Shaping a minibinder for an actinomycete polyketide cyclase

The surface this binder covers, on a polyketide cyclase from Actinomycetes, takes in a strand near the start of the chain and a largely nonpolar helix near the end, with arginines along the border. The 82-residue minibinder lays a strand beside the target's strand and rests two helices on the neighbouring surface. Every structure and binding effect described here comes from computation, and none has been measured.

Target sequence: MRFSMSRHISAPAEEVWVLLTDVGRWPEWGPSVTGAELYAPCLMAGSTGRVRTLPGITLPFTVTEFDAGRSWSWAVAGIRATGHAVVPEGEGCRLTFTVPWWAPAYLPVCAAALRRIAKITARPVSPP

Starting design: GAYMIIDGKKVPFPGDSEEDFDELVREALRYIANFLKRLLKEGSAESKLVAAINKALIDLAKKEYPDEFAEYFDEYDEELNN

Modelled complex:
């Protein structure tokens, strides 16, 4: 059994995929992520790296599943973490974060991340 | 819209607003409190470790939510400690 949270994003799947896979952009949407380094040229199955969290804790990660343009999952400090999937939906996409059965408390963290991504990818709004 | 799946069940989706999305967070916290209560009642070393990890994740989540969500987290704390 596992948990997921899913939200329609009013932006093309390709745009969201860049946010999900460019580790330099993870701090823009990842709660408590302040930085990340990838030890490979790009995110792919088996890629390793490190993620910085507050208060200055750095943890190793491994990409455990990767389907280009569609989805990826990872483990952090050897512990299975979230999964991430994006599929086209209407004029935008559907972004789904999945959570392992033993960690339902990731759900509120995922909700925060989904809200941030929706804001980042929102089409320009002209304030008055 | 947004929705959440818990244990293979889609949580009832109240609508498409940000307030409706906030309600999904509240439902998640209710589930999490009860999940932790079950683990702590089981009392094994493994269950206690899983409970500690999830409590730490809730603490992380609290930092991401503005003070107007304090009520949701207070309800979580009350449920967990009953």
């Amino acid at each position: 059994m596992r948990f997921s949270m899913s939200r329609h994003i009013s932006a093309p799947a390709e745009e969201v995929w860049v946010l999900l896979t460019d580790v330099g952009r993870w701090p823009e949407w990842g709660p408590s992520v302040t930085g990340a380094e990838l030890y490979a040229p790009c995110l792919m199955a088996g890629s390793t790296g490190r993620v910085r969290t507050l208060p200055g804790i750095t943890l190793p990660f491994t990409v455990t599943e990767f389907d280009a343009g569609r989805s990826w999952s990872w483990a952090v400090a050897g512990i299975r973490a979230t999964g991430h999937a994006v599929v086209p939906e209407g004029e935008g996409c559907r972004l789904t974060f999945t959570v392992p059965w033993w960690a339902p408390a990731y759900l509120p963290v995922c909700a925060a991340a989904l809200r941030r991504i929706a804001k980042i990818t929102a089409r320009p709004v002209s304030p008055p | 819209g947004a929705y959440m799946i818990i244990d293979g069940k889609k949580v009832p989706f109240p609508g498409d607003s940000e307030e409706d999305f906030d309600e999904l967070v509240r439902e998640a916290l209710r589930y999490i409190a009860n999940f932790l209560k079950r683990l702590l009642k089981e009392g094994s070393a493994e269950s206690k470790l899983v409970a500690a990890i999830n409590k730490a994740l809730i603490d992380l989540a609290k930092k991401e939510y503005p003070d107007e969500f304090a009520e949701y987290f207070d309800e979580y704390d009350e449920e967990l400690n009953n």

Each candidate adds mutations to the best design so far and is compared with it. Mutations always belong to the binder, and the target's residues are labelled as such.

Q: What does A2P/M4V do to the binder's strand?

A: The candidate is predicted to bind more weakly. A2 lies against target R7, whereas proline only grazes it. V4 keeps methionine's contact with target M5 and adds target L107. The backbone hydrogen bond from binder G1 to target H8 disappears, perhaps because proline constrains the end of the strand.

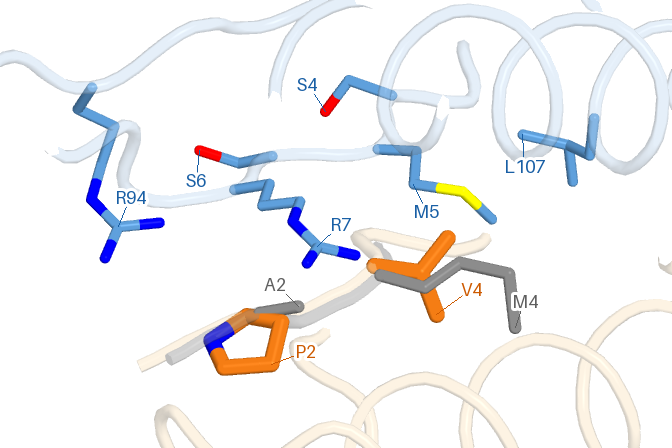
M4V and A2P near target M5, S6, R7 and L107, with old side chains gray, new ones orange and target residues blue. Here and below, any dashes link polar atoms that lie close in one sampled model; the text goes by what most predictions agree on, which may be fewer bonds.

Q: How does M4V/Y65F fare?

A: It ranks worse. Y65, in the loop after the second helix, hydrogen-bonds to the backbone of target P108 and A112. Phenylalanine lacks the hydroxyl for this and settles against target P31 and A112. V4 only brushes target M5, and the G1 bond to target H8 is lost again.

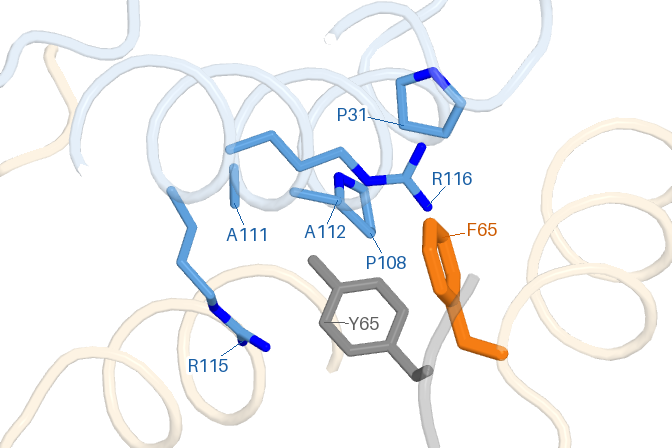
Y65F with target P31, P108 and A112.

Q: What about I32F/L57M, one mutation in each helix?

A: Predicted binding is much weaker. I32 sits on target P104, A105 and P108. The larger ring reaches toward target M1, F3 and W101, leaving A105 and P108, and the binder shifts position. M57 retains leucine's contacts with target A105 and Y106, which makes the ring the likelier cause.

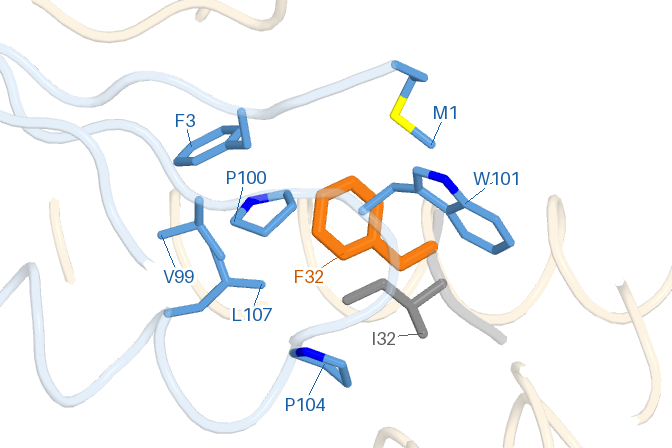
I32F with target M1, F3, W101 and P104, the old binder overlaid on the new pose.

Q: What happens with F35E/I58T in the helices?

A: This pair ranks far worse, and the binder moves. F35 covers target P104, but glutamate leaves it for target M1. Threonine scarcely reaches target A105, where I58 rests. Both mutations bring polar groups to a nonpolar patch, which plausibly explains the result.

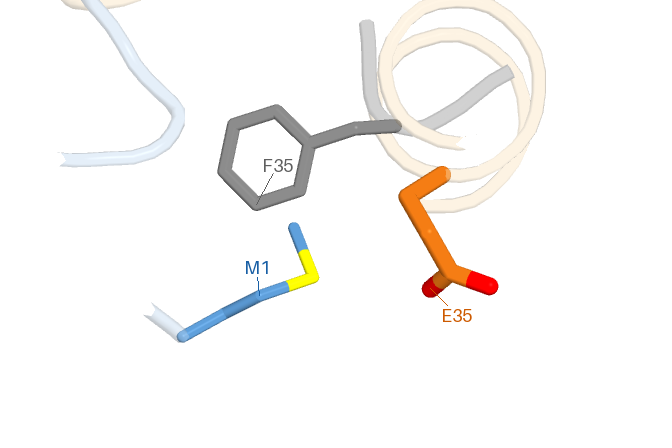
F35E with target M1, the old binder overlaid on the new pose.

Q: How does M4V/L57F/Y65F compare?

A: It is predicted to impair binding. V4 contacts target M5 and L107, and F57 trades target Y106 for A103. F65 gives up tyrosine's hydrogen bonds and moves to target P31 and L54. Binder E68 takes over from E64 in the salt bridge to target R116. No one change can be singled out.

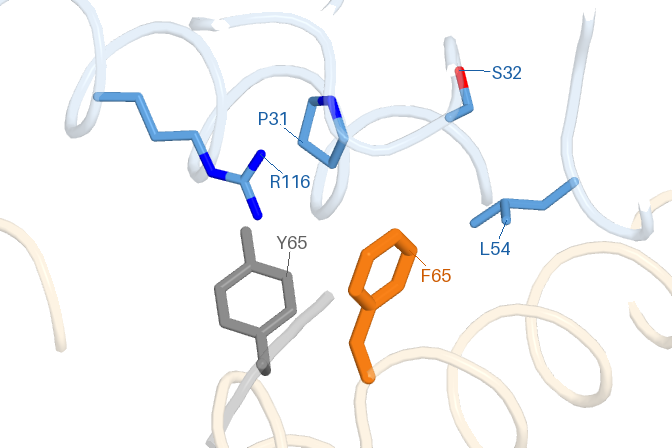
Y65F with target P31, L54 and R116, the old binder overlaid on the new pose.

Q: What is the effect of M4I/N54R?

A: The candidate ranks far worse, and no reliable binding arrangement emerges. Binder N54, on the second helix, hydrogen-bonds to the backbone of target W102 and A105. A long, charged arginine probably cannot stand in for that compact amide, although the strand mutation beside target M5 may contribute.

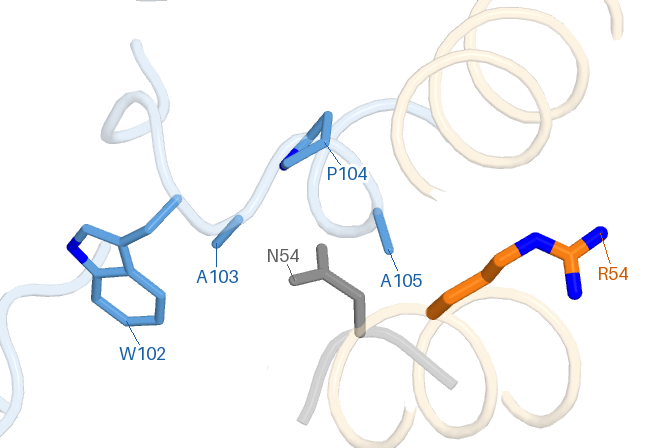
N54R with target W102 through A105, the variant overlaid on the earlier design's pose.

Q: Where does D22E/A61N/E64H lead?

A: It is predicted to bind more weakly. On the first helix, E22 keeps aspartate's charge but not its salt bridge to target R115. On the second, N61 loses alanine's contact with target P108, and H64 rests on target L54 without glutamate's salt bridge to target R116. The lost charge pairs may account for the drop.

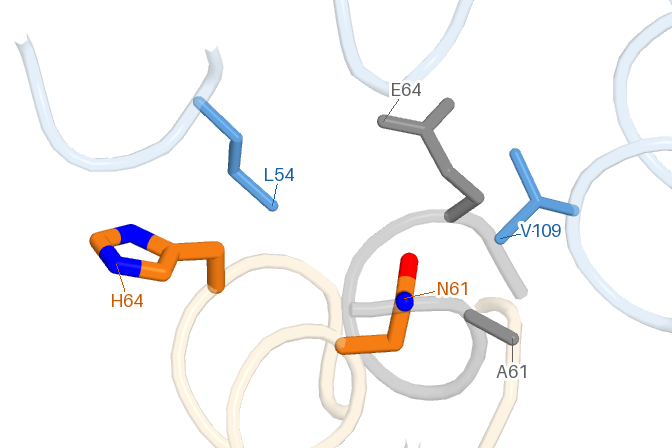
E64H and A61N with target L54 and V109, the old binder overlaid on the new pose.

Q: And Y31K/I58T/Y65M?

A: These are predicted to impair binding severely, leaving the binder's placement uncertain. Y31, on the first helix, normally lies against target F3 and P104, I58 against target A105, and Y65 against target P108 and A112. Removing both rings while making position 58 polar may strip away too much nonpolar surface.

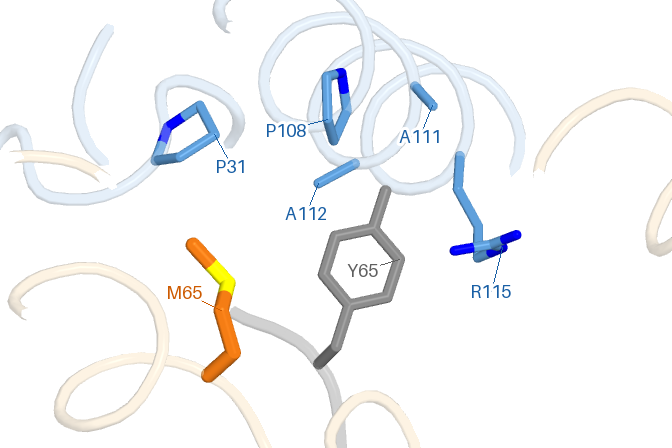
Y65M with target P31, P108 and A112, the variant overlaid on the earlier design's pose.

Q: What comes of I5N/E18M/Y31M?

A: It ranks far worse. N5 preserves the strand's hydrogen bond to target S4, which needs only backbone atoms. On the first helix, neutral M18 cannot form glutamate's salt bridges with target R7 and R115, and M31 abandons target F3 and P104. Neither methionine finds a lasting contact, so they are the likelier culprits.

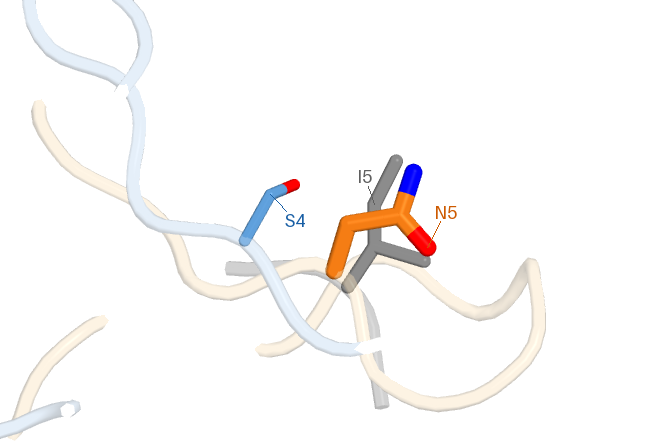
I5N with target S4.

Q: How does the target take to Y3W/F35M?

A: Binding is predicted to be weaker. W3 keeps tyrosine's backbone bond to target S6 and its packing against target S6 and R94, while M35 still touches target P104. These contacts offer little explanation, though binder E64 does lose its salt bridge to target R116.

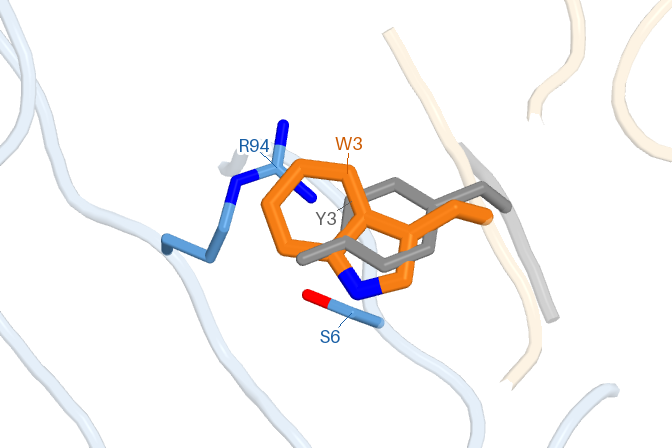
Y3W with target S6 and R94.

Q: What does Y3F/E64M/Y65K bring?

A: It ranks worse. Binder F3 reproduces tyrosine's contacts. M64 spreads over target P31, S32, L54 and V109 but forfeits the salt bridge to target R116. K65 holds on to nothing, so losing the ring from target P108 and A112 may outweigh the added packing.

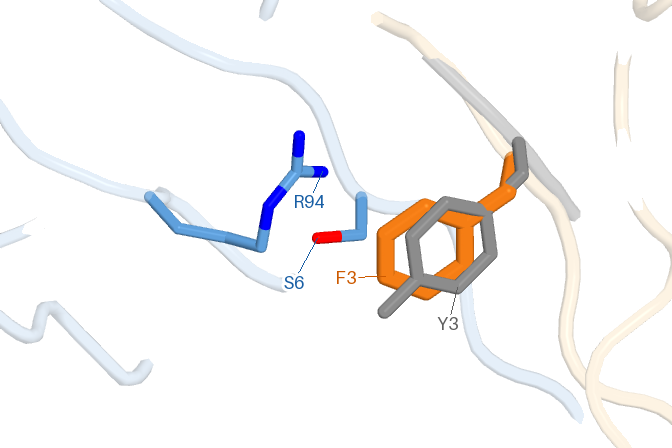
Y3F with target S6 and R94.

Q: What about M4V/I6L/Y65F?

A: This candidate is predicted to bind more tightly and becomes the best design so far, with all three mutations carried forward. V4 stays on target M5, and F65 exchanges tyrosine's contacts for target P31 and L54. L6 touches target F3 more lightly than isoleucine does, but nearby binder G8 gains a backbone hydrogen bond to target R2.

Since M4V/Y65F alone ranks worse, I6L makes the difference in this combination. Leucine may let the backbone pair further along the target's strand.

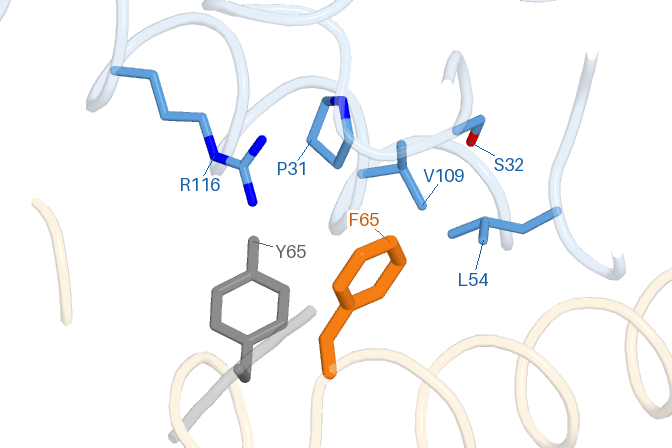
Y65F with target P31, L54 and V109, the old binder overlaid on the new pose.

Q: What does L24M/V50I do in the helices?

A: It is predicted to improve binding, and both mutations join the best design so far. M24 meets target M5, as leucine does, and I50 lies on target W101 and W102, as valine does. Binder F69 also picks up target A111. A flexible methionine and a slightly larger isoleucine may fit these nonpolar partners more snugly, but their shares cannot be separated.

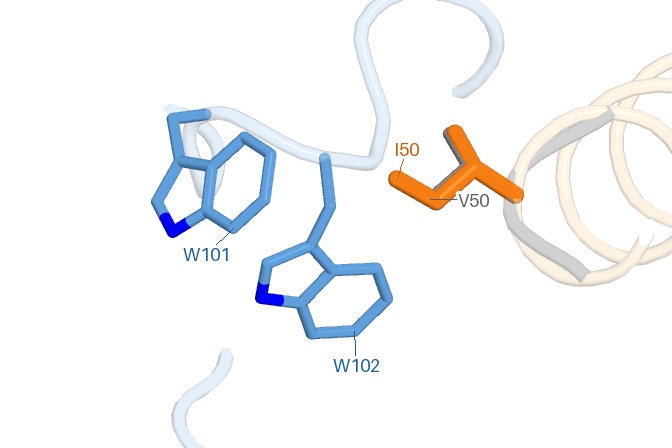
V50I with target W101 and W102.

Q: How does A2P/F21L perform?

A: It ranks far worse. F21, on the first helix, spans target R7, A111, L114 and R115, while the smaller leucine reaches only A111 and R115. P2 grazes the target just as alanine now does, yet the strand loses bonds at both ends, from G1 to target H8 and from D7 to target R2.

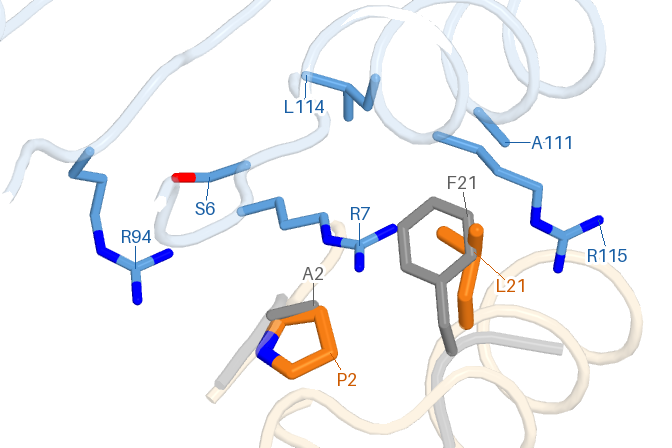
F21L and A2P with target R7, A111, L114 and R115.

Q: What happens with A2P/L57F?

A: Predicted binding is about the same, so the best design so far stays. F57 covers target A103, A105 and Y106 just as leucine does, and the G1 bond to target H8 is again absent. That proline is tolerated here points toward F21L as the main problem in the previous candidate.

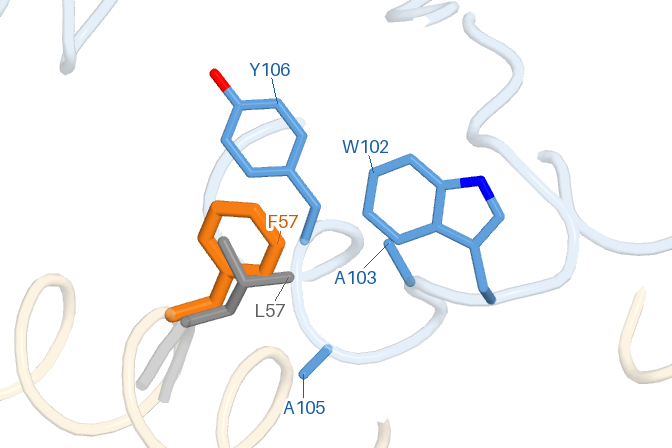
L57F with target A103, A105 and Y106.

Q: And A2P/A28T?

A: It ranks about level and is not adopted. A28, on the first helix, hardly reaches target M5, whereas threonine contacts both target M5 and L107. With P2, the G1 bond to target H8 is missing once more. The gain and loss may cancel, or both may be minor.

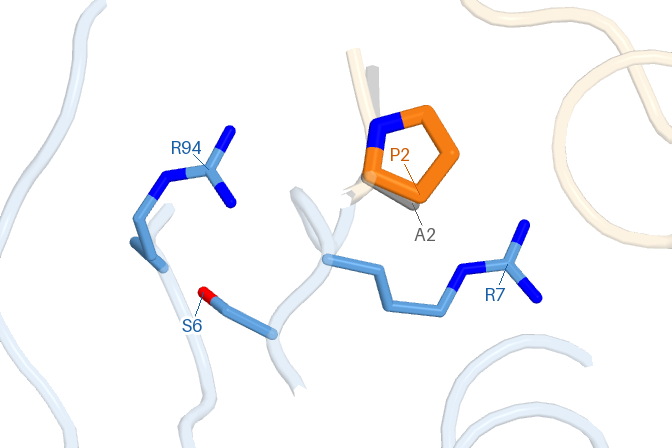
A2P with target S6, R7 and R94.

Q: What is the result of M24Y/F65Y?

A: The candidate is predicted to bind much more weakly. Y24 keeps target M5, adds target A111 and hydrogen-bonds to the backbone of target L107. Y65 regains its bond to target P108 but leaves target P31, V109 and A112. Meanwhile, G1 and Y3 lose their hold on target R94, and G1 also on target H8. The bulky Y24 may be pushing the strand's tip away, so new hydrogen bonds are no guarantee of progress.

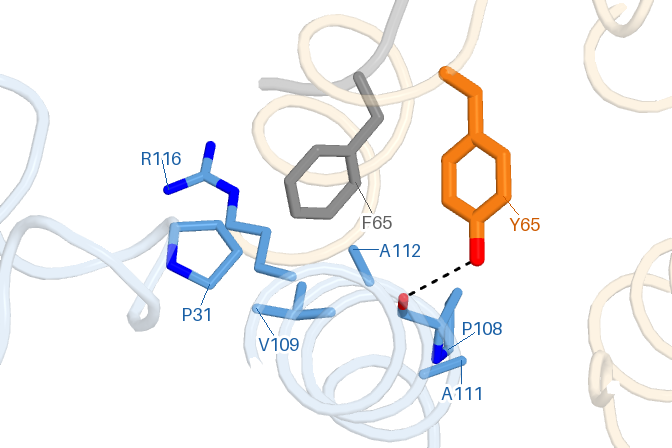
F65Y with target P31, P108, V109 and A112.

The best design overall carries M4V/I6L/L24M/V50I/Y65F. It ranks better than the starting design, and its interface is predicted with confidence.

Final design: GAYVILDGKKVPFPGDSEEDFDEMVREALRYIANFLKRLLKEGSAESKLIAAINKALIDLAKKEFPDEFAEYFDEYDEELNN

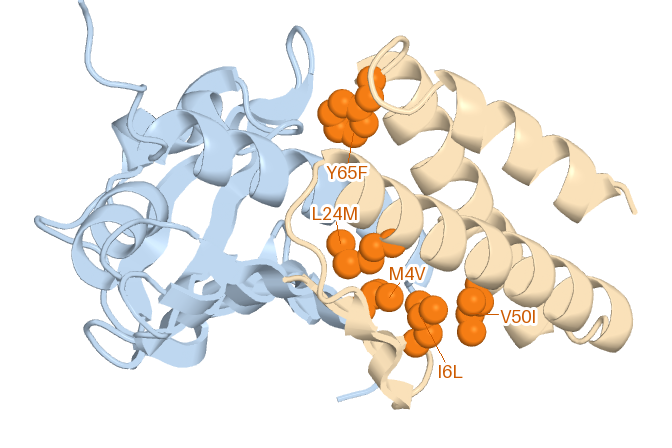
The final complex, with the target pale blue, the binder pale orange and the side chains that differ from the start as orange spheres.

The predictions favor a binder strand that pairs its backbone with target R2, S4, S6 and H8, with leucine at position 6 alongside V4 and F65. They also favor nonpolar cover: the F21 ring across target A111, L114 and R115, M24 on target M5, Y31 on target F3, I32 and F35 at target P104, and I50 on the target's tryptophans. L57 and I58 cover target A105, with phenylalanine apparently tolerated at 57, and F65 lies on target P31, V109 and A112.

The favored polar side chains are a compact N54 that bonds to the target's backbone, and acidic D7, E18 and D22 facing the target's arginines. Because mutations come in groups, the cautions are inferences: avoid shrinking F21, placing large rings at 24 or 32, putting charged or polar side chains at 31, 35 or 58, replacing N54 with arginine, or removing the charge at 18.